The target is a RapZ C-terminal domain-containing protein from Brucella.

Target sequence: MGLVMYKIMSFGFKYSRPRDIAVIDVRDMRNPHNNMRLRPLTGKDKAVQEFVRKDAQYEQIFDSAAHKLNETGSLAFGCLGGRHRSVAMAELLAAYLRSRGQEVLVIHRELGRFNSPIS

Starting nanobody, numbered sequentially along the chain: EVQLAESGGGLVEPGGSLRLSCAASGRPVSSMIMGWGRQAPGKQRELVATINTAGVTKYVDSVKGRFTISRDNAKNTVYLQMNSLKPEDTAVYYCNALWTNSEGTLVSSWGQGTQVTVSS

A model of the two together, with the target as the first chain:
């Protein structure tokens, strides 16, 4: 077993799709934005991660993602806004890999995004 | 685009059997990970059975030994044989598909659902 730096990205499909990286579309998972308590949070918050972990497709998507990541070394989760589902999936997969001693770089593309008012 | 149409739901007595069907279009069922989920009133939807492209099946503990997922590639259809039905199996059952599209993106879809009611 060698040292491997995995890369996991989250992004929003309402923005441009990342290139040259395997993409996993999680928009068909339940949307935390429809939950008033989760809406102001992000996928870095444990409450959002727990909501996502309980989704019917979670284990199937997680297993497919882990397999793809092992094959390619990198992947990107996408949801509509890039703040809840994709971020949560990236954090959960990264946590799993780190618990097994793997090095993981996580990039949440949309979490640094903000709208400046035009004045 | 993959479309999924479920059928075969109905009213059945405890201990009875039903077979659900999911007709898929747009892609061969053998090229997708297919599954059945269910949602009971007031509960979250849960996947109960899956069959991957290699034909390997998985089940949740609550249905193991009672439910069987299978596929018929010629009819492009996936089935859920449900035996020894219990009142707690009452739910809307949904077909599920997971596949890699022409852009190389892993995507998924749910069907519209079919009602299964187990009561005396």
């Amino acid at each position: 077993m060698g040292l491997v730096m995995y890369k996991i990205m989250s992004f929003g499909f309402k923005y441009s799709r990342p290139r040259d990286i395997a993409v996993i579309d999680v928009r068909d998972m339940r949307n935390p934005h429809n939950n008033m308590r989760l809406r102001p949070l992000t996928g870095k918050d444990k409450a959002v991660q727990e909501f996502v972990r309980k989704d019917a497709q979670y284990e199937q998507i997680f297993d497919s993602a882990a397999h793809k990541l092992n094959e390619t070394g990198s992947l990107a989760f996408g949801c509509l806004g890039g703040r809840h589902r994709s971020v949560a999936m990236a954090e959960l997969l990264a946590a799993y890999l780190r618990s097994r001693g793997q090095e993981v770089l996580v990039i949440h593309r949309e979490l640094g995004r903000f709208n400046s008012p035009i004045s | 685009e993959v479309q999924l149409a479920e059928s075969g739901g109905g009213l059945v007595e405890p201990g009875g059997s039903l077979r659900l069907s999911c007709a898929a279009s747009g892609r061969p069922v053998s090229s997708m990970i297919m599954g059945w989920g269910r949602q009971a009133p007031g509960k979250q939807r849960e996947l109960v059975a899956t069959i991957n492209t290699a034909g390997v099946t998985k089940y949740v503990d609550s249905v193991k030994g009672r439910f069987t997922i299978s596929r018929d590639n010629a009819k492009n259809t996936v089935y859920l044989q449900m035996n020894s039905l219990k009142p707690e199996d009452t739910a809307v059952y949904y077909c599920n598909a997971l596949w890699t599209n022409s852009e190389g993106t892993l995507v998924s879809s749910w069907g519209q659902g079919t009602q299964v009611t187990v009561s005396s």

The structures and binding changes described here are computed predictions, not experimental observations.

Round 1 makes N96L/L106E in the binder's CDR3, and the pair is predicted to be severely damaging. Binder N96 originally hydrogen-bonds to target Q60, while binder L106 pairs its backbone with target V23 and D25 and rests against target I24. Leucine cannot supply the side-chain hydrogen bond, and glutamate brings a charge to a hydrophobic contact. Either could explain why the variant has no reliably predicted binding mode.

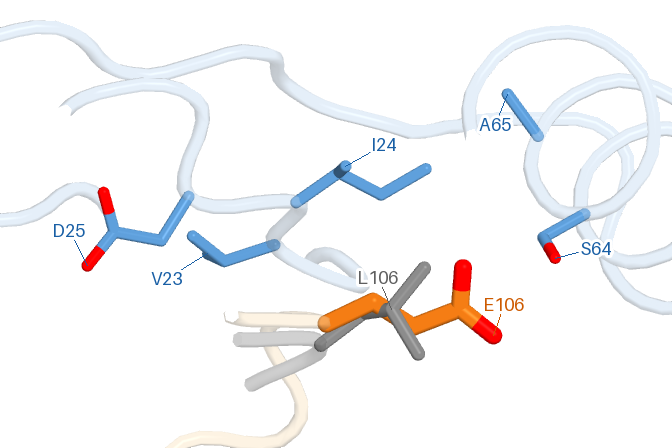
L106E is overlaid on the earlier pose, with the old side chain gray, the new one orange and target residues, including V23, I24 and D25, blue. These views use one predicted model apiece and draw its polar contacts as dashes; the description keeps to bonds found in a majority of the models.

Round 2 tries N96D/G104Q, which ranks far worse than the starting design. Aspartate keeps the shape of binder N96 but loses its hydrogen-bond donor beside target Q60. Glutamine adds bulk where binder G104 only grazes target R17 and V23, and may restrict the loop. The modelled complex is too uncertain to separate these possibilities.

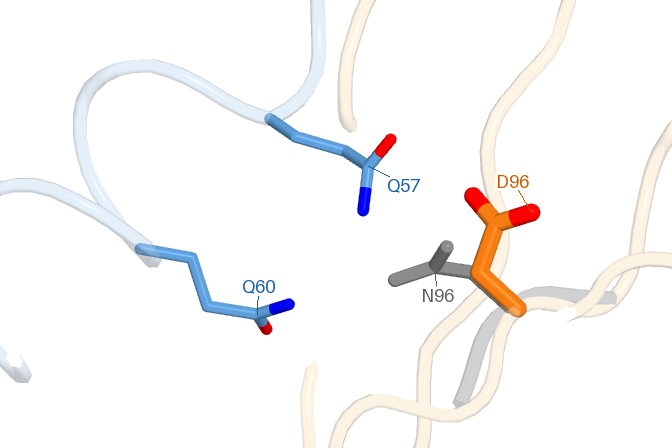
N96D is laid onto the earlier pose beside target Q57 and Q60.

In round 3, L106F/S108L brings a large predicted loss. Binder S108 hydrogen-bonds to target D28 and Q57, which a leucine side chain cannot do, and phenylalanine needs more room than leucine beside target I24. No dependable pose emerges, and the starting design remains the running best.

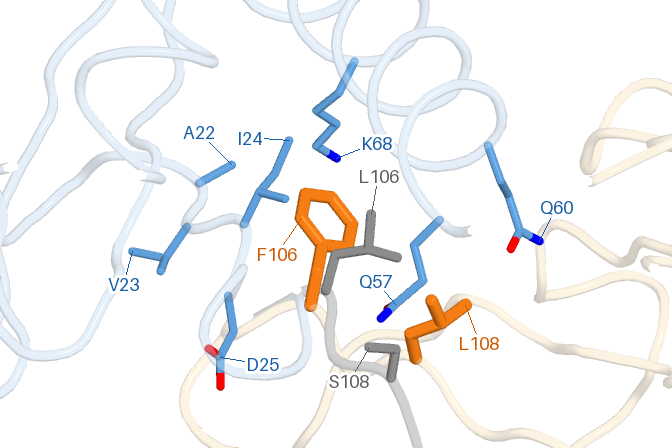
L106F/S108L is shown with target I24, D25, Q57 and K68.

Round 4 introduces L106I/V107T and comes out ahead in the prediction. Binder I106 keeps the backbone pairing with target V23 and D25 and the contact with I24, and now also reaches K68 on a target helix. Threonine is close to valine in shape, so binder T107 still lies against target D25, but its hydroxyl adds a hydrogen bond to that residue. Elsewhere, target D28 loses its hydrogen bond with binder S108 and gains a backbone hydrogen bond with binder W110.

Both new residues are beta-branched, which generally suits an extended chain running alongside a strand. The gain plausibly comes from adding contacts while preserving that pairing, although neither mutation is tested alone here. L106I/V107T is carried forward as the running best.

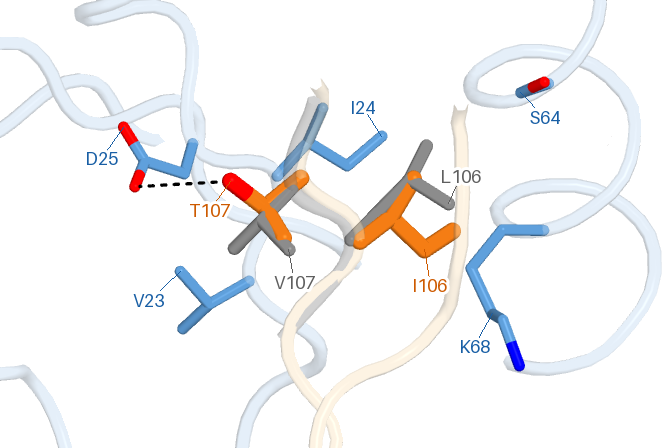
L106I/V107T is shown with target V23, I24, D25 and K68.

With L98N/I106L in round 5, predicted affinity is much lower than for the new running best. Binder L98 lies against target Q60, and the more polar asparagine offers less hydrophobic surface there. The variant cannot be placed with confidence. Since the starting design docks with leucine at 106, suspicion falls on L98N or on the combination.

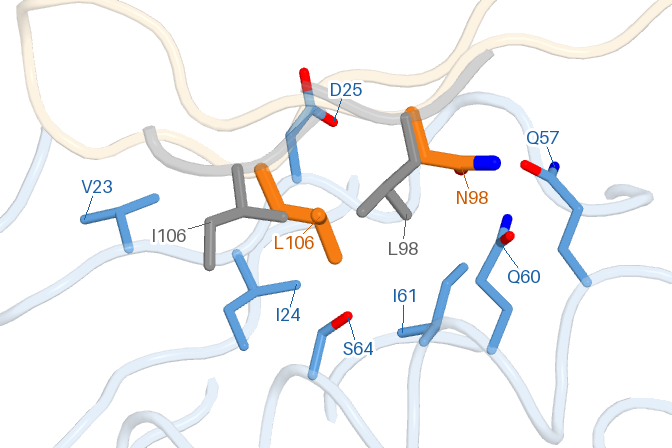
L98N/I106L is superimposed on the earlier pose near target I24, Q60 and I61.

Round 6 tests L98Y/T105Y, and the result is a steep predicted loss. Binder T105 hydrogen-bonds to target R17 and fits against V23 and D25, while binder L98 meets target Q60. Tyrosine has a hydroxyl too, but holds it at the end of a long, rigid ring. Crowding at either site may be why no convincing complex forms in the model.

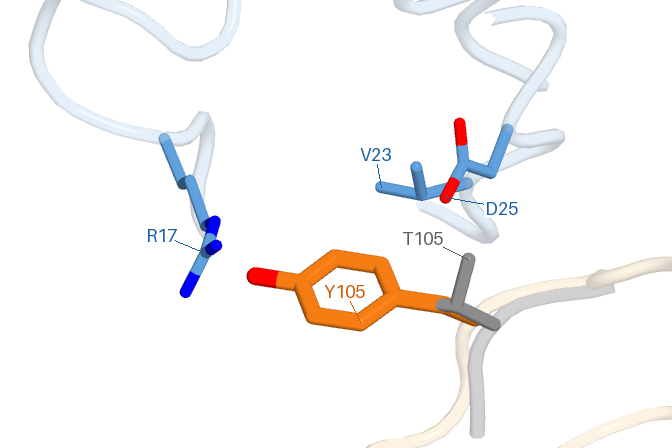
T105Y appears with target R17, V23 and D25.

I106F/S108R, in round 7, falls far behind in the prediction. Phenylalanine replaces the compact isoleucine that touches target I24 and K68, and arginine replaces the serine bonded to target Q57. The pose is uncertain, as in round 3, which also enlarges both binder positions. Together the two rounds suggest limited room at one or both.

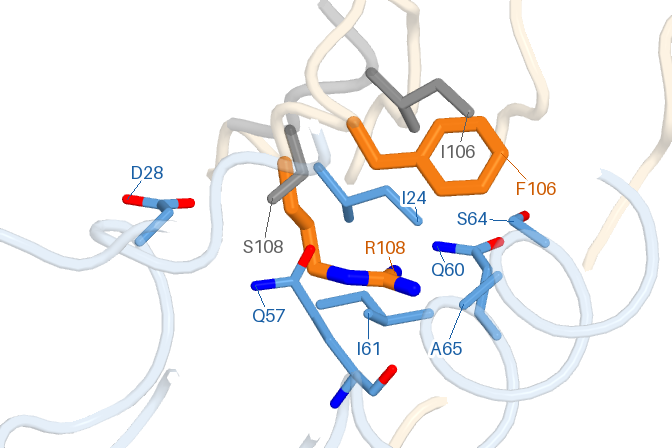
I106F/S108R is overlaid on the earlier pose among target I24, D28, Q57 and I61.

Round 8 makes S108H/S109H, which is predicted to be strongly damaging. In the running best, binder S108 bonds to target Q57 and binder S109 just brushes target D28. Histidine can form hydrogen bonds, yet the variant finds no clear placement, so polarity alone seems insufficient to replace these small serines.

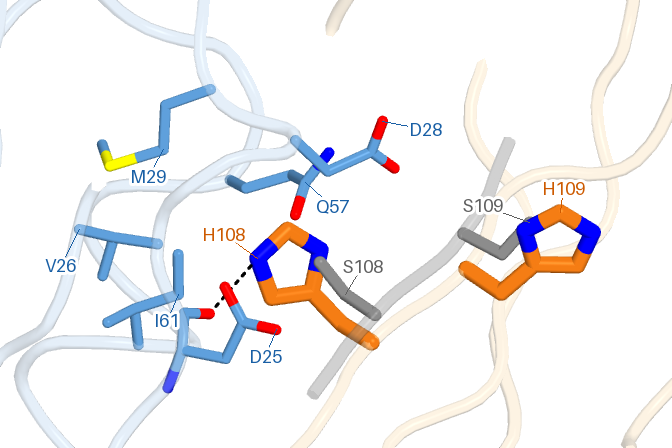
S108H/S109H is drawn with target D25, D28, Q57 and I61.

In round 9, L98R/I106A ranks much worse. Alanine lacks most of the side chain with which binder I106 reaches target I24 and K68, and arginine puts a long, charged group where binder L98 meets target Q60. Poorer hydrophobic packing is a reasonable inference, though there is no trustworthy pose to confirm it.

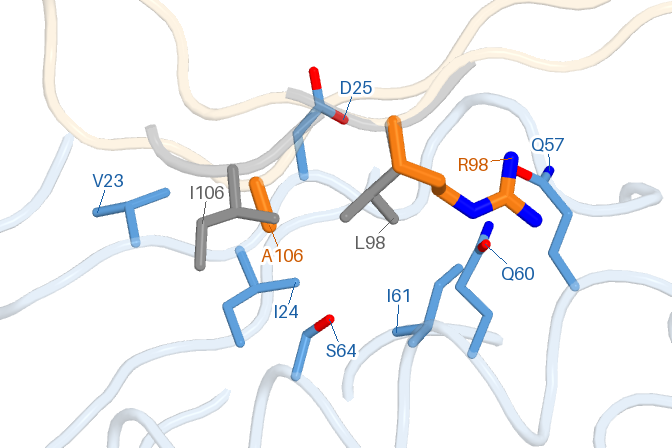
L98R/I106A is placed on the earlier pose with target I24, Q60 and I61.

Round 10 pairs G104I/I106V, and predicted affinity drops sharply. Valine keeps the branching of binder I106 but offers one carbon fewer to target I24 and K68. Binder G104 makes little contact with target R17 and V23, but glycine permits backbone angles that isoleucine resists. The binding mode is unresolved, and a distorted loop is one possible cause.

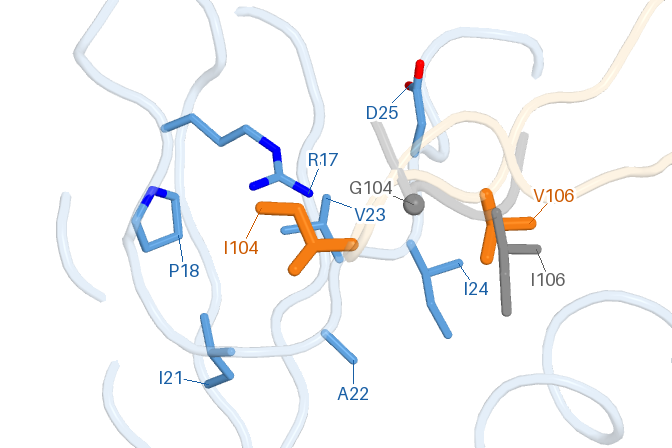
G104I/I106V is laid onto the earlier pose beside target R17, V23 and I24.

For G104W/S109D in round 11, the prediction is a heavy loss. Neither original binder residue does more than skim the target, so lost contacts do not explain it, and the variant has no reliable pose. Tryptophan might not fit the loop near target R17 and V23, or the new aspartate might be repelled by target D28.

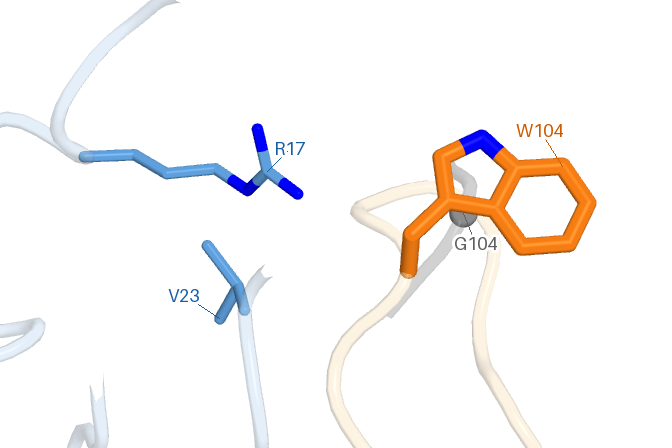
G104W is superimposed on the earlier pose next to target R17 and V23.

Round 12 tries A54D/I106L, which comes out behind in the prediction. Here the complex holds together and can be inspected. Binder position 54, in CDR2, makes no consistent target contact as either alanine or aspartate. Binder L106 retains the backbone pairing and the contact with target I24 but no longer packs against K68, and binder T107 loses its hydrogen bond to target D25. This suggests that isoleucine helps position its neighbour, although an indirect effect of A54D cannot be excluded.

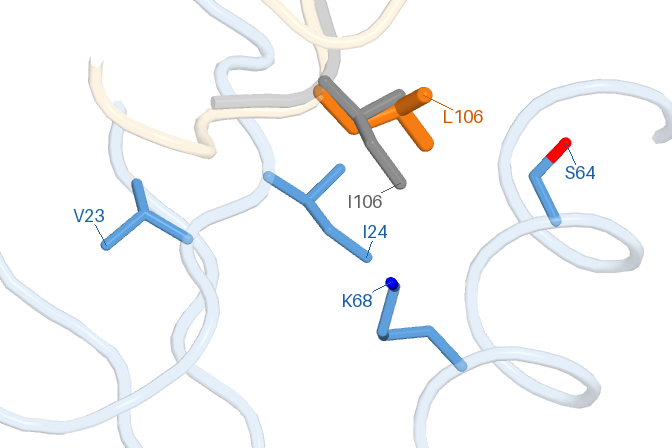
I106L is shown with target V23, I24, S64 and K68.

T50I/I106L, in round 13, is predicted to be highly damaging. Binder T50, in CDR2, lies at the fringe of target Q60, and isoleucine makes it larger and nonpolar. The same I106L mutation leaves a defined complex in round 12, whereas this variant has none. T50I therefore probably adds to the damage, despite how little contact the threonine makes.

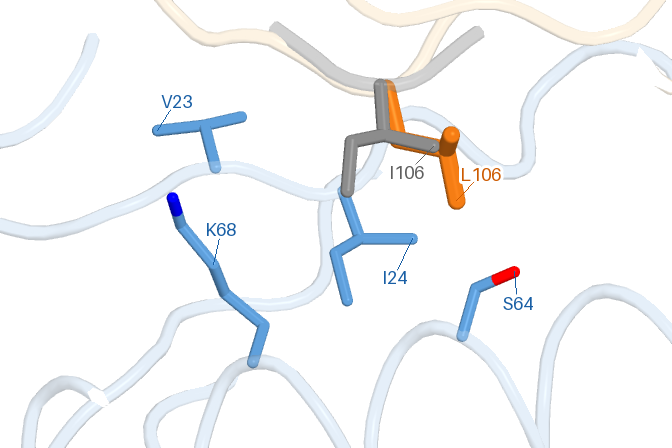
I106L appears beside target V23, I24, S64 and K68.

Round 14 introduces I106R/T107N and ranks far below the running best. Arginine would bring a positive charge close to target K68 and the hydrophobic I24. Asparagine could in principle bond to target D25, as binder T107 does, but has a different reach. Both mutations also remove beta-branching. With the pose in doubt, these remain candidate explanations.

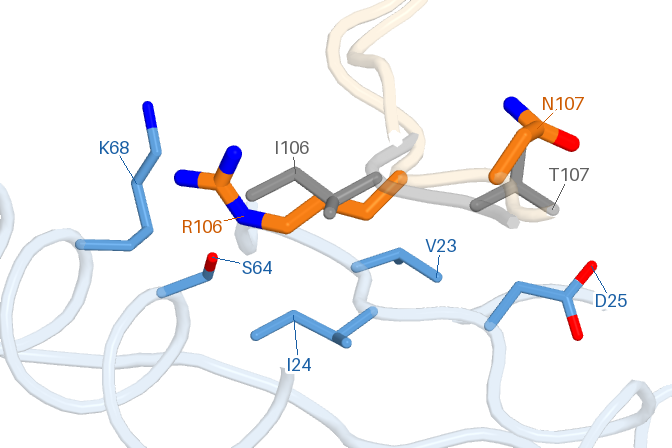
I106R/T107N is overlaid on the earlier pose with target I24, D25 and K68.

In round 15, E103N/S108H gives much lower predicted affinity. Binder E103 is linked to target R17 by a backbone hydrogen bond, which asparagine need not break, although the negative charge near that arginine disappears. Histidine again displaces the serine bonded to target Q57. As in round 8, no firm pose results, which is consistent with a need for a small residue at binder 108.

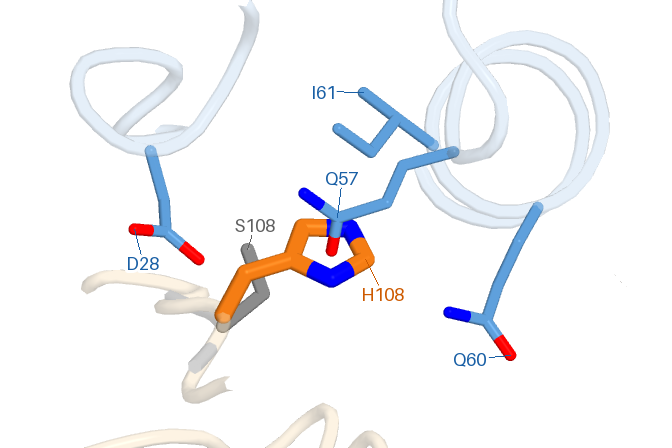
S108H is placed on the earlier pose among target D28, Q57, Q60 and I61.

Round 16 makes I106L/S108T, with a large predicted loss. Threonine retains the hydroxyl that binder S108 offers target Q57 and adds only a methyl group, yet the model no longer settles on a complex. Comparison with round 12 suggests that even this addition fits poorly, at least alongside leucine at binder 106.

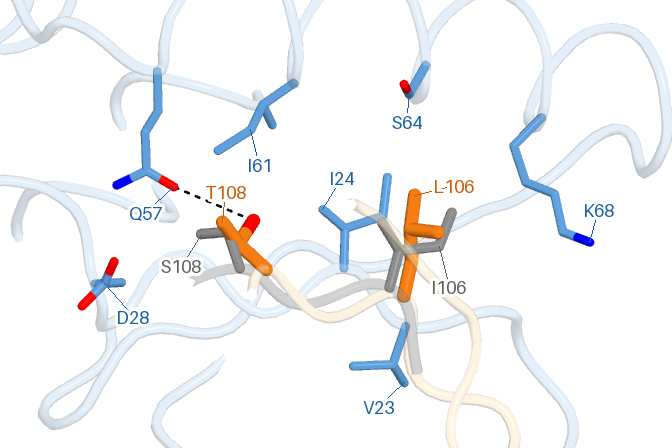
I106L/S108T is drawn with target I24, D28, Q57 and K68.

E103P/T107S, in round 17, comes out far behind in the prediction. Proline constrains the backbone just where binder E103 bonds to target R17. Serine keeps a hydroxyl for target D25 but gives up the methyl group and branching of binder T107. Either might unsettle CDR3, and the variant's placement is too doubtful to tell which.

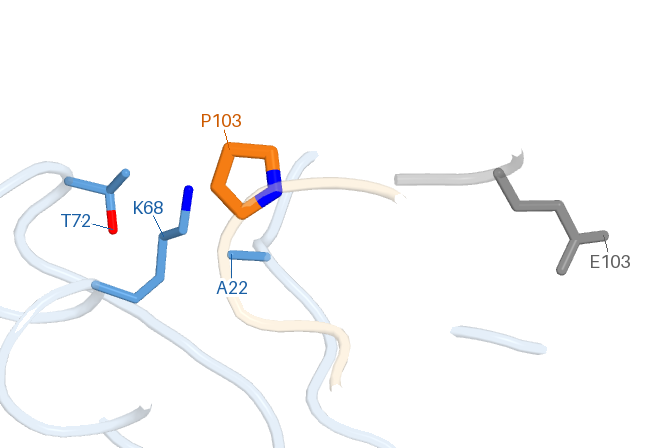
E103P is laid onto the earlier pose with target A22, K68 and T72.

Round 18 tests I33Y/W99Y, which is predicted to be strongly advantageous. Binder I33, in CDR1, only grazes target Q60, whereas Y33 lies against it and forms a backbone hydrogen bond with it. Binder position 99 has no persistent target contact before or after. The rest of the interface adjusts: binder L98 gains contact with target I61, binder Q44 settles against target R30, and binder S108 recovers its bond to target D28. In exchange, binder N96 loses a hydrogen bond to target Q57, and binder W110 loses its bond to target D28 and its contact with A56.

The contacts point to Y33, whose longer aromatic side chain seems to close a gap to the target helix, but W99Y may contribute by reshaping CDR3. Both mutations join the running best.

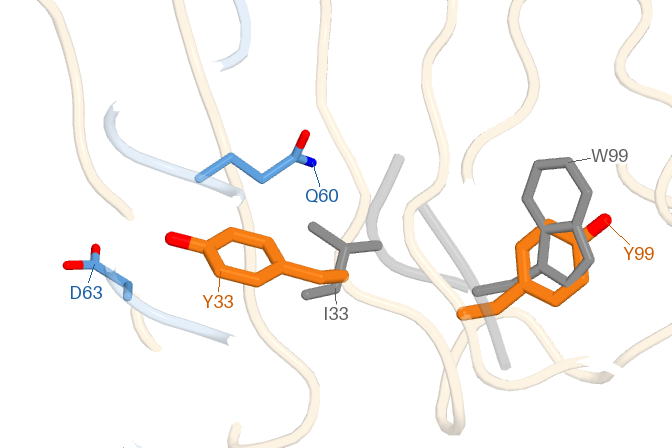
I33Y/W99Y is shown with target Q60 and D63.

Round 19 applies Y33I/I106L to that design and ranks far worse. The restored binder I33 makes only glancing contact with target Q60 and S64, and binder L106 keeps its strand pairing but no longer packs against target K68. The losses spread: target Q60 loses its contact with binder L47 and its hydrogen bond with binder N96, and binder L98 parts from target I61. Binder Y99 is still present, so it cannot sustain the gain against these two reversions. The pattern supports a role for Y33 in seating the binder on the helix, though I106L may share the blame.

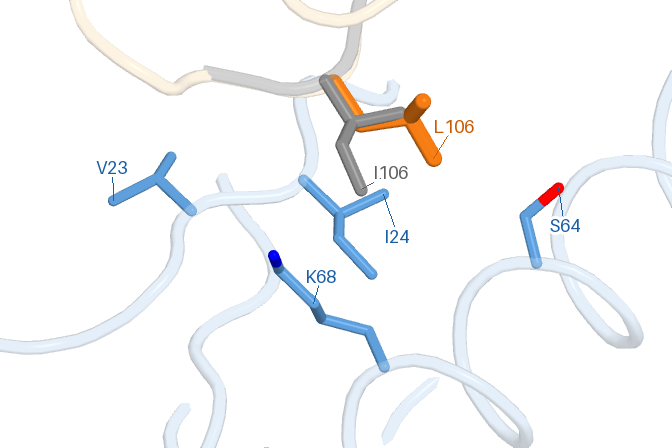
I106L is drawn beside target V23, I24, S64 and K68.

The best design overall is that of round 18, which carries I33Y/W99Y/L106I/V107T. It ranks far better than the start, and its interface is predicted with confidence.

Final sequence: EVQLAESGGGLVEPGGSLRLSCAASGRPVSSMYMGWGRQAPGKQRELVATINTAGVTKYVDSVKGRFTISRDNAKNTVYLQMNSLKPEDTAVYYCNALYTNSEGTITSSWGQGTQVTVSS

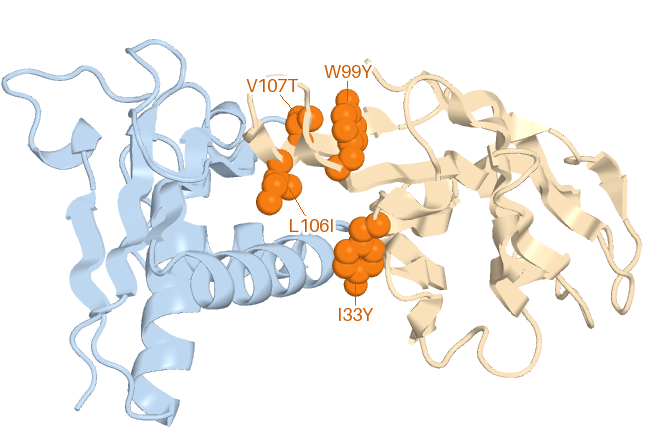
The whole final complex shows the target in pale blue and the binder in pale orange, with the I33Y/W99Y/L106I/V107T side chains as orange spheres.

The predictions favor a binder that engages both the target strand from V23 to D25 and the helix around Q60. Along the strand, binder 106 supplies backbone pairing and does best as isoleucine, which reaches target I24 and K68. Threonines on either side, at binder 105 and 107, offer compact shapes and hydrogen bonds to target R17 and D25, respectively. Binder 108 appears to need serine, a very small polar residue that bonds to target D28 and Q57.

On the helix, the favored arrangement surrounds target Q60 with an aromatic Y33, a hydrogen-bonding N96 and the hydrophobic L47 and L98 of the binder. Binder K58 adds a salt bridge to target D63, while framework Q44, R45 and W110 meet target R30, A56 and Q57. These four binder positions and L47 are never varied, so their preferences are untested.

The predictions disfavor enlarging binder 108, replacing the glycine at 104, putting charged or aromatic residues at 98 or 106, and removing the amide at 96. Because every mutation is tested with a partner, these are patterns across variants rather than isolated effects. Overall, the model favors keeping the CDR3 strand compact and closely fitted, and adding bulk where CDR1 falls just short of the target helix.